The surface this nanobody covered was mostly helical: a stretch near the target's C-terminus, bordered by a loop and a helix from earlier in the chain. The target was a DNA repair protein, the methylated-DNA--protein-cysteine methyltransferase from Opitutaceae. Every structure and binding outcome here was computed, and none came from an assay.

Here is the target: MNTYFCATLSTPCGPFSLCVDATGALVATAFGDTTALHGRLKSCQRLDDNSSVGATEGATSYHLIGDKCRVAPWVEEVRAYFAEERRDFDLPLAAIGSAFQQRVWSALRSIPFGETRSYGDLARALGTAPRAVGRANATNPICLIVPCHRVIGADGSLTGFAFGENIKRQLLEHERSVAMAPARTLAATG

And here is the starting nanobody: QVQLVESGGGLVQAGASLRLSCAASGSSVNGLFPQFGWYRQAPGKQRELVAAIRSALGITNYADSVKGRFTISRDRAKNMVYLQMNSLKPEDTAVYYCNFWLATLTGVEDSWGQGTQVTVSS

Structure prediction before any mutation:
């Protein structure tokens, strides 16, 4: 039995929910309320249970308790991300997943703010197939912070994001807008 | 394509106030992350940013020369962007342009109005 502490904040992309463990490390996020957060936790654990080795029943047993104080540091970092005050996240993560999922999620975190990679690019870097990368990307429990939105199809398609193509597009457009803003300001001519 | 029409310019004495208006139309004006801006250009000089507002959170940015005197704001219901200009100085004399800027995945929309003249006499 794991106890997770959660809160929901408003963002330009709609409600966003987060949960942390007892140490304050981020366990999961979802675009939506706590119902969406529960769905994310159960979905990620269900996909992990399909692994041949290492799956455990303990991964599906948890309580969510509302506690804004325990989540406040993460709420502030997410607010700052959308306020254009930060591009990266500095607080600890505790994502639950297989060794392979953890390798993929670590590779996602190396994709810079405002950039994208294809599923094929990541597959080549990890020595695996694009479909396997896609499954691990879709099971990312910590969306936004582990930037699964920065992985796109080779043709530019936005499929494979758990919360729909509209939110994925909004996140990518936000990051591109922030990355380009100083050049736009200096580029104005008469 | 967004279209922008400025109004509210004119001739005023130093120390006076003016309010510029920008009427915006087009399907992308109500997007999450567009930026509206006021730029100005004095004769013989480059166009410079005066104030900008990013729509989703209302984040504002001002040139150092206008901080504390000018205020940008947006009325989303009316699709209007305003520049309140207080304590005007002769160096504020310029043509003022409204700008809409939106980065999309396929490109950039960068739309300009035709400008409104502001003249501040001593």
């Amino acid at each position: 039995m794991n106890t997770y502490f959660c809160a929901t904040l408003s963002t330009p992309c709609g409600p966003f929910s987060l949960c942390v463990d007892a140490t304050g490390a981020l366990v999961a996020t979802a675009f939506g309320d706590t119902t969406a957060l529960h769905g994310r936790l159960k979905s990620c654990q269900r996909l992990d249970d399909n692994s041949s080795v290492g799956a455990t029943e303990g991964a599906t047993s948890y309580h969510l308790i509302g506690d804004k104080c325990r989540v406040a540091p993460w709420v502030e970092e997410v607010r700052a991300y959308f306020a254009e005050e930060r591009r990266d996240f500095d607080l600890p993560l505790a994502a639950i997943g297989s060794a392979f999922q953890q390798r993929v999620w670590s590779a996602l975190r190396s994709i810079p703010f405002g950039e994208t990679r294809s599923y094929g690019d990541l597959a080549r870097a990890l020595g695996t197939a694009p479909r396997a990368v896609g499954r691990a990307n879709a099971t990312n429990p910590i969306c936004l912070i582990v930037p699964c939105h920065r992985v796109i199809g080779a043709d530019g398609s936005l499929t494979g994001f758990a919360f729909g193509e509209n939110i994925k597009r909004q996140l990518l457009e936000h990051e591109r807008s922030v990355a380009m803003a100083p050049a736009r300001t200096l580029a104005a001519t008469g | 394509q967004v279209q922008l029409v400025e109004s509210g310019g004119g001739l005023v004495q130093a120390g006076a106030s003016l309010r510029l208006s920008c009427a915006a139309s087009g399907s992308s004006v109500n997007g999450l992350f567009p930026q509206f801006g006021w730029y100005r250009q004095a004769p013989g000089k480059q166009r410079e940013l005066v104030a900008a507002i990013r729509s989703a959170l209302g984040i504002t940015n001002y040139a150092d020369s206008v901080k504390g005197r000018f205020t940008i704001s947006r009325d989303r219901a009316k699709n209007m962007v305003y520049l309140q200009m207080n304590s005007l100085k002769p160096e504020d004399t310029a043509v003022y342009y409204c700008n809409f800027w939106l980065a999309t995945l396929t490109g950039v929309e960068d739309s300009w109005g035709q400008g409104t003249q502001v003249t501040v006499s001593s």

Numbering runs sequentially along each chain, with no antibody scheme. At the outset, CDR1 and CDR2 gathered around the target's P12, CDR2 also reached its E84, and CDR3 lay along its helical stretch from R169 to R184. In each round a script made one or more swaps in the best binder so far, which we'll call the parent.

In round one, a change was made to CDR3: F100W, where the phenylalanine had no steady target contact. The predicted outcome for binding was an improvement. The tryptophan had no steady contact either, but the binder's D110 gained a salt bridge to the target's R184, and its R47 and W112 reached the target's A188. The effect was probably indirect, through how the loop sat. This became the parent.

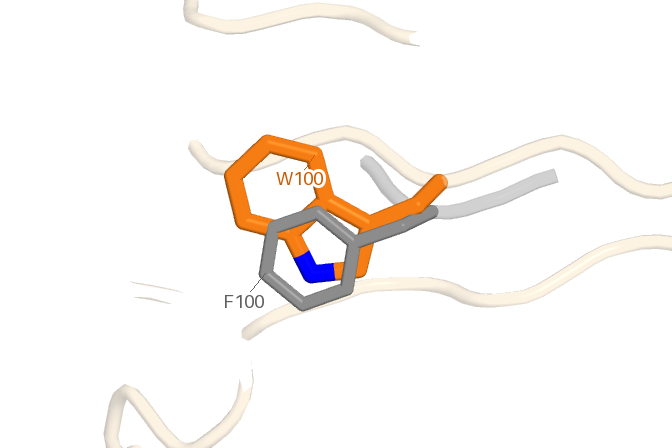
F100W, with no target residue near enough to draw; close-ups show the old side chain in gray, the new in orange and target residues in blue. Dashes in these pictures mark polar contacts in a single prediction; the text follows the consensus of the predictions, so the two can differ.

Round two combined F33L, I59V and T106P. F33 had rested against the target's P12, Q170 and H174, I59 against its A83 and E84, and T106 had grazed its R176. With these introduced, predicted affinity fell sharply. No reliable pose emerged. Smaller side chains may have left gaps, or proline may have strained CDR3, but we can't separate the causes.

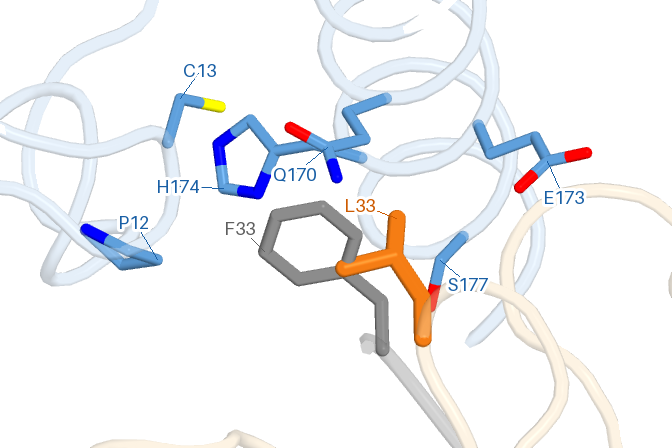
F33L, overlaid on the parent's pose, near the target's P12, Q170 and H174.

Let's talk about round three, R54H. This CDR2 arginine had formed a salt bridge with the target's E84 and hydrogen bonds with its S177. The swap badly hurt predicted binding, leaving no trustworthy pose. Histidine is shorter and mostly uncharged, so it probably could not replace those links.

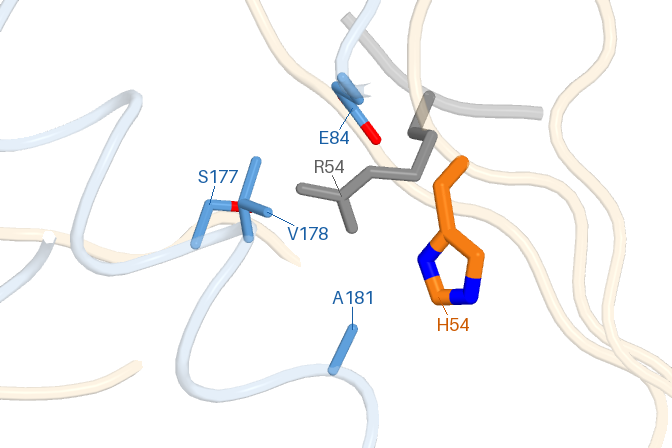
R54H beside the target's E84 and S177.

Round four brought G31R, at a CDR1 glycine without a steady contact. This form was predicted to grip the target more tightly. The arginine made a salt bridge with the target's E173, which apparently outweighed having the target's positive R169 close by. The binder's F33 also picked up the target's C13. G31R was carried forward.

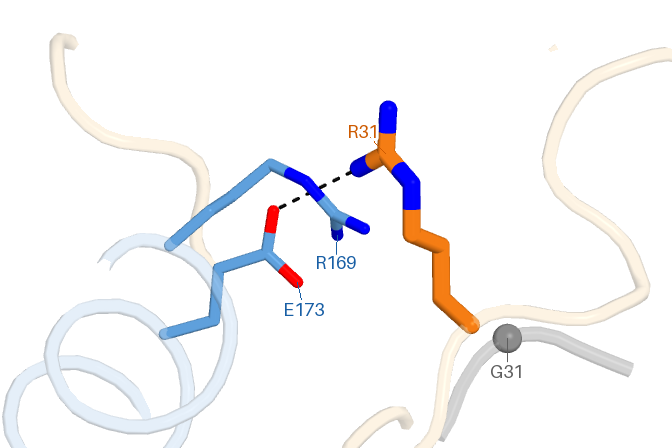
G31R with the target's R169 and E173.

Round five was L32T, next door, where leucine had leaned on the target's Q170. When threonine went in, predicted affinity roughly held. It touched the target's P12 and hydrogen-bonded to Q170, seemingly an even trade of greasy bulk for a polar link. The parent stayed.

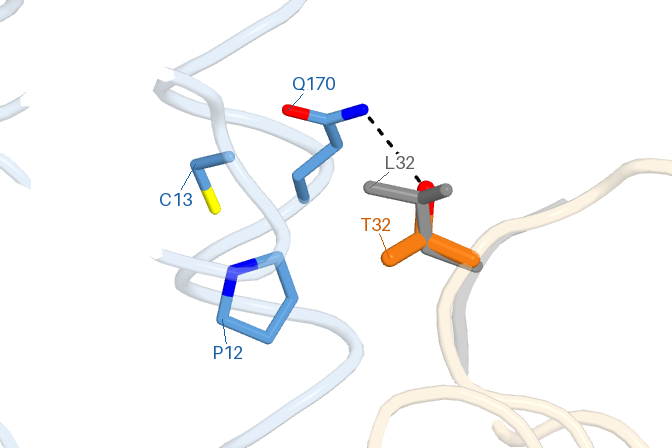
L32T with the target's P12, C13 and Q170.

In round six the changes were N30S, L32T and T104Y. N30 had no steady contact, L32 lay against the target's Q170, and T104 made a backbone hydrogen bond to its R176. The predicted outcome was a steep decline. No dependable pose was found, so there were no contacts to explain it. L32T alone had been harmless, which pointed to the other swaps or to the combination.

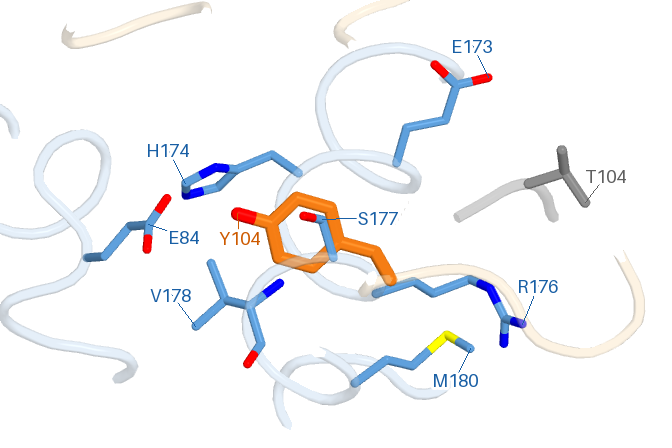
T104Y, overlaid on the parent's pose, near the target's E173, R176 and S177.

Round seven tried L32G, again replacing the leucine against the target's Q170. With glycine introduced, predicted affinity dropped a long way. Position 32 lost steady contact, and the neighboring F33 lost the target's F82. Since leucine and threonine both served, the site likely needed a side chain, to fill space or to steady CDR1.

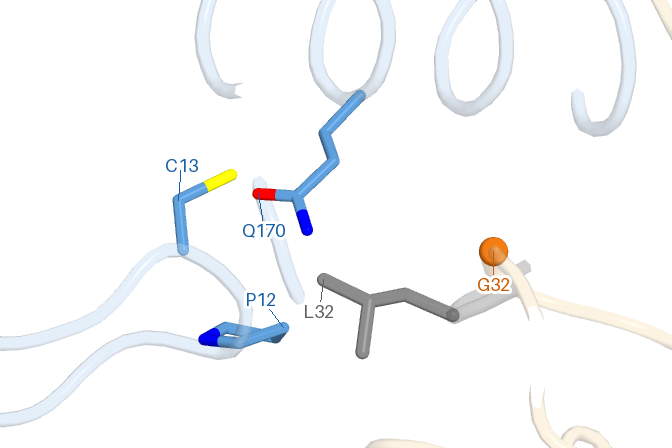
L32G near the target's P12, C13 and Q170.

Let's take round eight, V108I, at a CDR3 valine resting on the target's M180. It made no real difference to predicted binding. Isoleucine met the same methionine, so the extra carbon seemed to add nothing, and valine stayed.

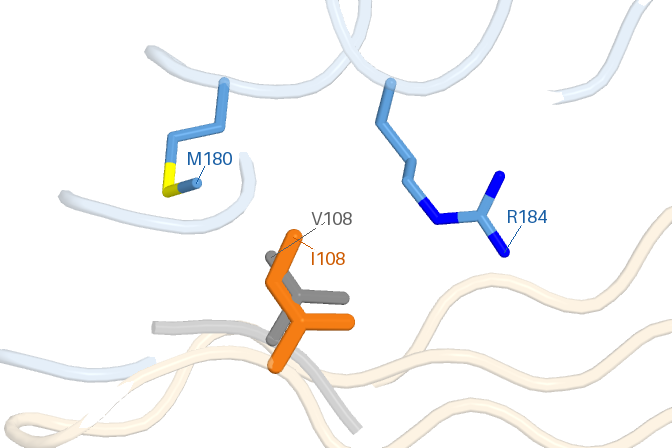
V108I near the target's M180 and R184.

Round nine joined L32T, T104Y and G107R. L32 had touched the target's Q170, while T104's backbone bonded to its R176 and G107 just brushed that residue. This form was predicted to hold the target more tightly. T32 lay against the target's P12 and Q170, hydrogen-bonding to the latter, and Y104 settled across its R169, L172 and E173. R107 found no steady partner.

A tyrosine ring suits such a patch, since it can cover a leucine and the carbon stems of charged side chains. Still, no swap could claim sole credit, and L32T and T104Y had also been in round six, so context evidently mattered. All three were carried forward.

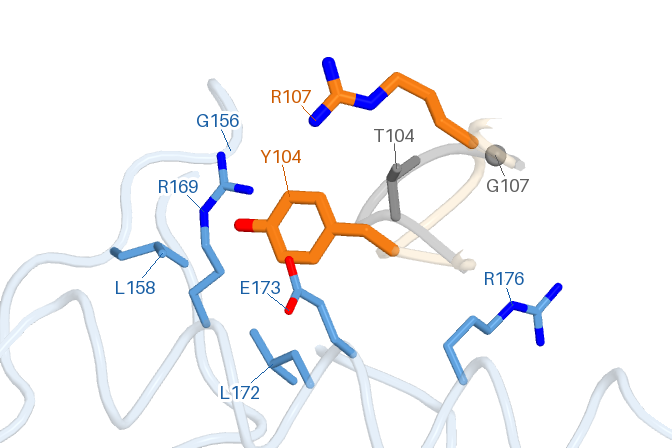
T104Y and G107R, with the target's R169, L172, E173 and R176.

Round ten tested I59F, A103S and Y104E. I59 had touched the target's A83 and E84, A103 its R176 and S177, and Y104 the patch around its L172. When these went in, predicted affinity plunged, and no pose could be trusted. Losing the ring was one plausible cause, though crowding at 59 or added polarity at 103 could have contributed.

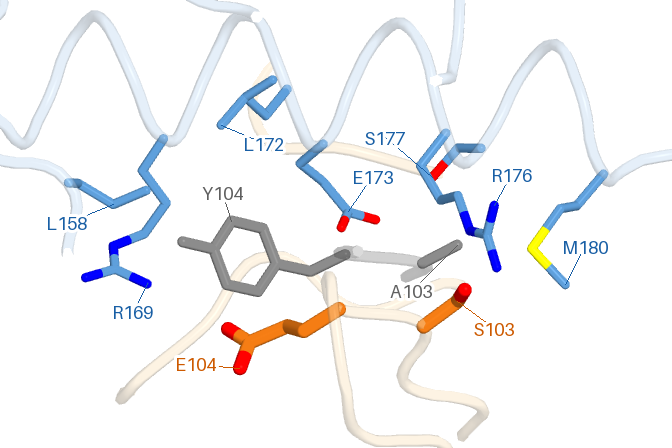
Y104E and A103S, with the target's R169, L172, E173, R176 and S177.

In round eleven a lone change was made, Y104D, replacing the ring that covered the target's R169, L172 and E173. The predicted outcome was a large decline. The model found no convincing pose. Aspartate was probably too short and polar to cover the leucine, and it may have been repelled by E173.

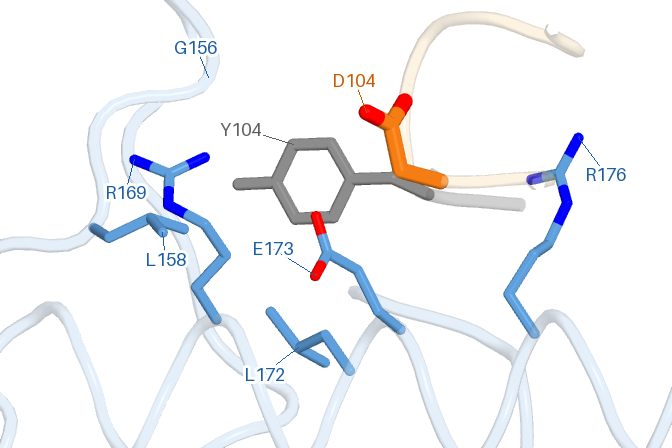
Y104D beside the target's R169, L172 and E173.

Round twelve combined R31I, R54I and D110N, at residues that had formed salt bridges with the target's E173, E84 and R184, respectively. With these introduced, predicted affinity fell heavily, without a reliable pose. Each swap removed a paired charge. That was the likely trouble, though their separate shares were unknown.

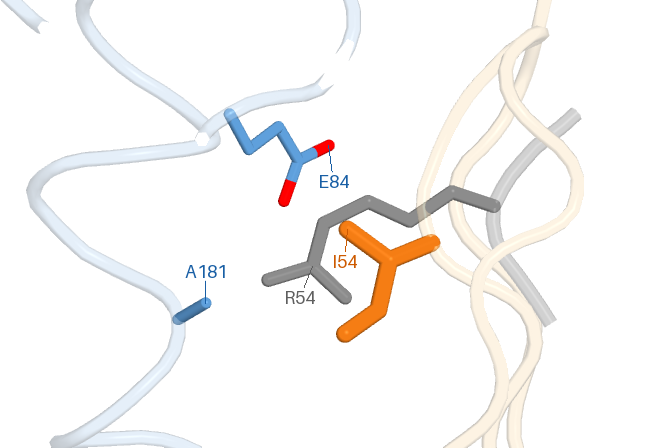
R54I, overlaid on the parent's pose, with the target's E84 and A181.

Let's turn to round thirteen: Y104S, L105I and D110K. Y104 had covered the target's L172 patch, L105 had touched its I152 and bonded through the backbone to R176, and D110 had paired with its R184. The set badly hurt predicted binding. The pose shifted, with S104 making only a backbone hydrogen bond to the target's R176, I105 meeting its L158 and L172, and K110 lacking a steady partner. Both the lost ring and the reversed charge near R184 could have been responsible.

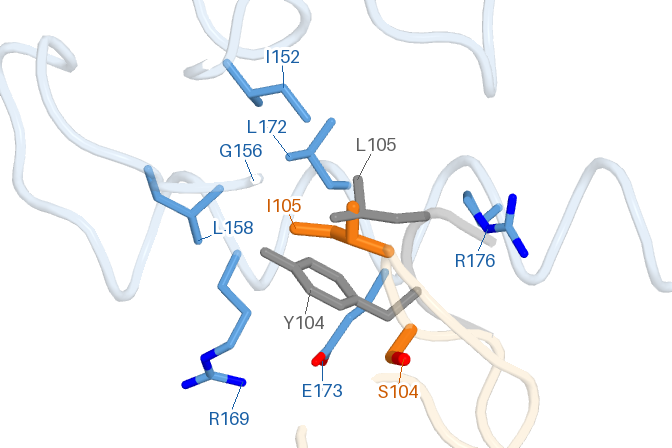
L105I and Y104S, with the target's I152, L158, L172 and R176.

Round fourteen put Y104R in place of the tyrosine lying over the target's R169, L172 and E173. This form was predicted to grip far less tightly. Arginine made just the backbone hydrogen bond to the target's R176, with no salt bridge to E173. With either charge faring poorly, the ring's flat surface seemed to be what counted.

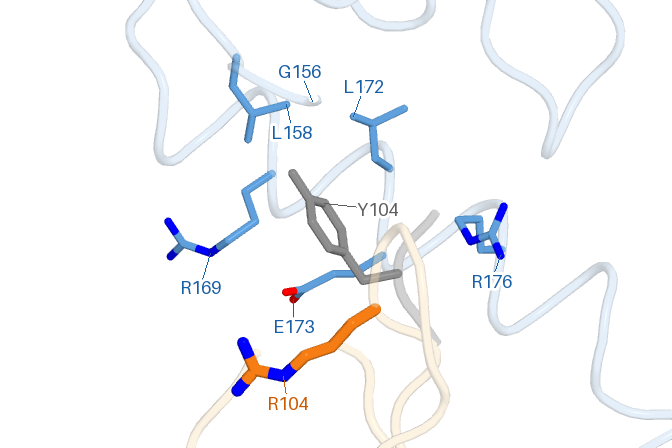
Y104R near the target's R169, L172, E173 and R176.

Round fifteen brought N30S, Q35R and W100F, the last restoring the original phenylalanine. None of the outgoing residues had a steady target contact. When these went in, predicted affinity rose. R35 formed a salt bridge with the target's E84 and lay against its T185, while S30 and F100 made no steady contact. The new charge pair was an attractive explanation, but Q35R was not tested alone. All three were carried forward.

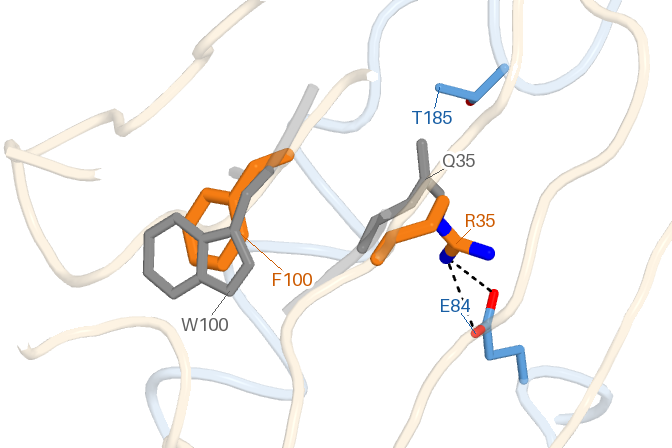
Q35R and W100F, with the target's E84 and T185.

In round sixteen the change was R35P, at the arginine now reaching the target's E84 and T185. The predicted outcome was a severe decline, with no credible pose. Proline could not make the salt bridge and may also have distorted the backbone at the end of CDR1.

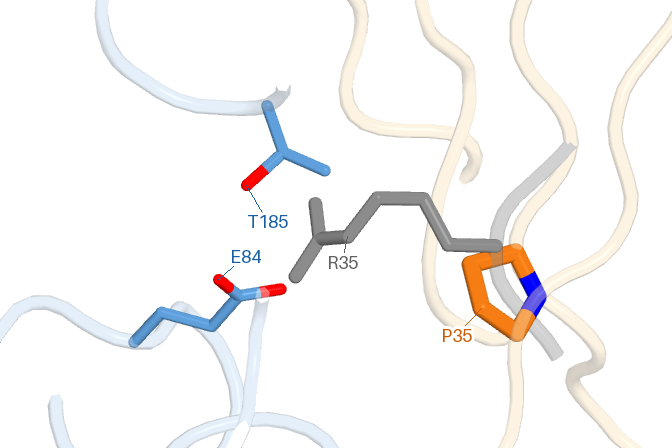
R35P, overlaid on the parent's pose, with the target's E84 and T185.

Round seventeen tried Y104E by itself, removing the ring from the target's R169, L172 and E173. With glutamate introduced, predicted affinity fell steeply. E104 made only a backbone hydrogen bond to the target's R176, and the pose moved, bringing new framework backbone bonds to the target's R184 and L186. These apparently could not make up for uncovering the patch.

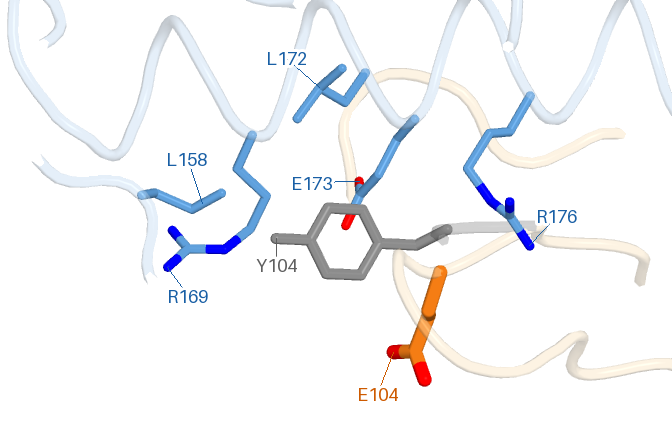
Y104E with the target's R169, L172, E173 and R176.

Let's look at round eighteen: F33Y, R35Y and L102N. F33 had nestled among the target's P12, C13, F82, Q170 and H174, R35 had reached its E84 and T185, and L102 had skimmed its E173 and S177. The swaps greatly hurt predicted binding, and no reliable pose remained. A hydroxyl in the snug site at 33 or the lost charge at 35 might explain it, but neither was isolated.

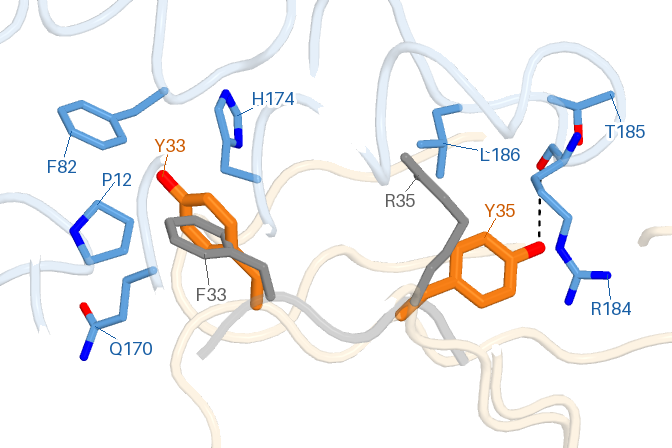
F33Y and R35Y, with the target's P12, F82, Q170, H174 and T185.

The best design overall was therefore the one from round fifteen, carrying N30S, G31R, L32T, Q35R, T104Y and G107R. It had a confidently modelled interface and was predicted to bind far better than the start.

Here is its sequence: QVQLVESGGGLVQAGASLRLSCAASGSSVSRTFPRFGWYRQAPGKQRELVAAIRSALGITNYADSVKGRFTISRDRAKNMVYLQMNSLKPEDTAVYYCNFWLAYLTRVEDSWGQGTQVTVSS

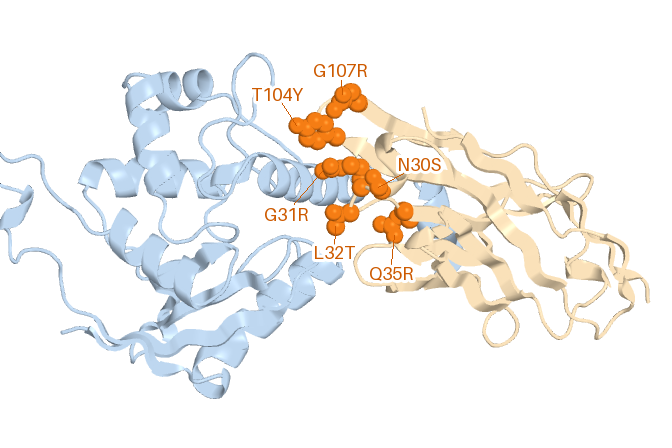
The whole final complex, with the target pale blue, the binder pale orange and the side chains that differ from the start as orange spheres.

So what did this target want? The predictions favored complementary charges: binder arginines at 31, facing the target's E173, and at 35 and 54, facing its E84, with aspartate at 110 opposite its R184. They also favored tyrosine at 104 over the target's R169, L172 and E173, and leucine or threonine at 32 beside its Q170. The binder's F33 and L57 near the target's P12 and F82, and W101 on its M180, supplied hydrophobic contact, though none was tested alone.

The predictions argued against a charge of either sign in place of the ring at 104, glycine at 32, proline at 35 and histidine at 54. The evidence for the charges at 31 and 54 came from single swaps, while the case for 110 rested on combined ones. Above all, the predictions favored keeping those salt bridges paired and the patch around the target's L172 covered.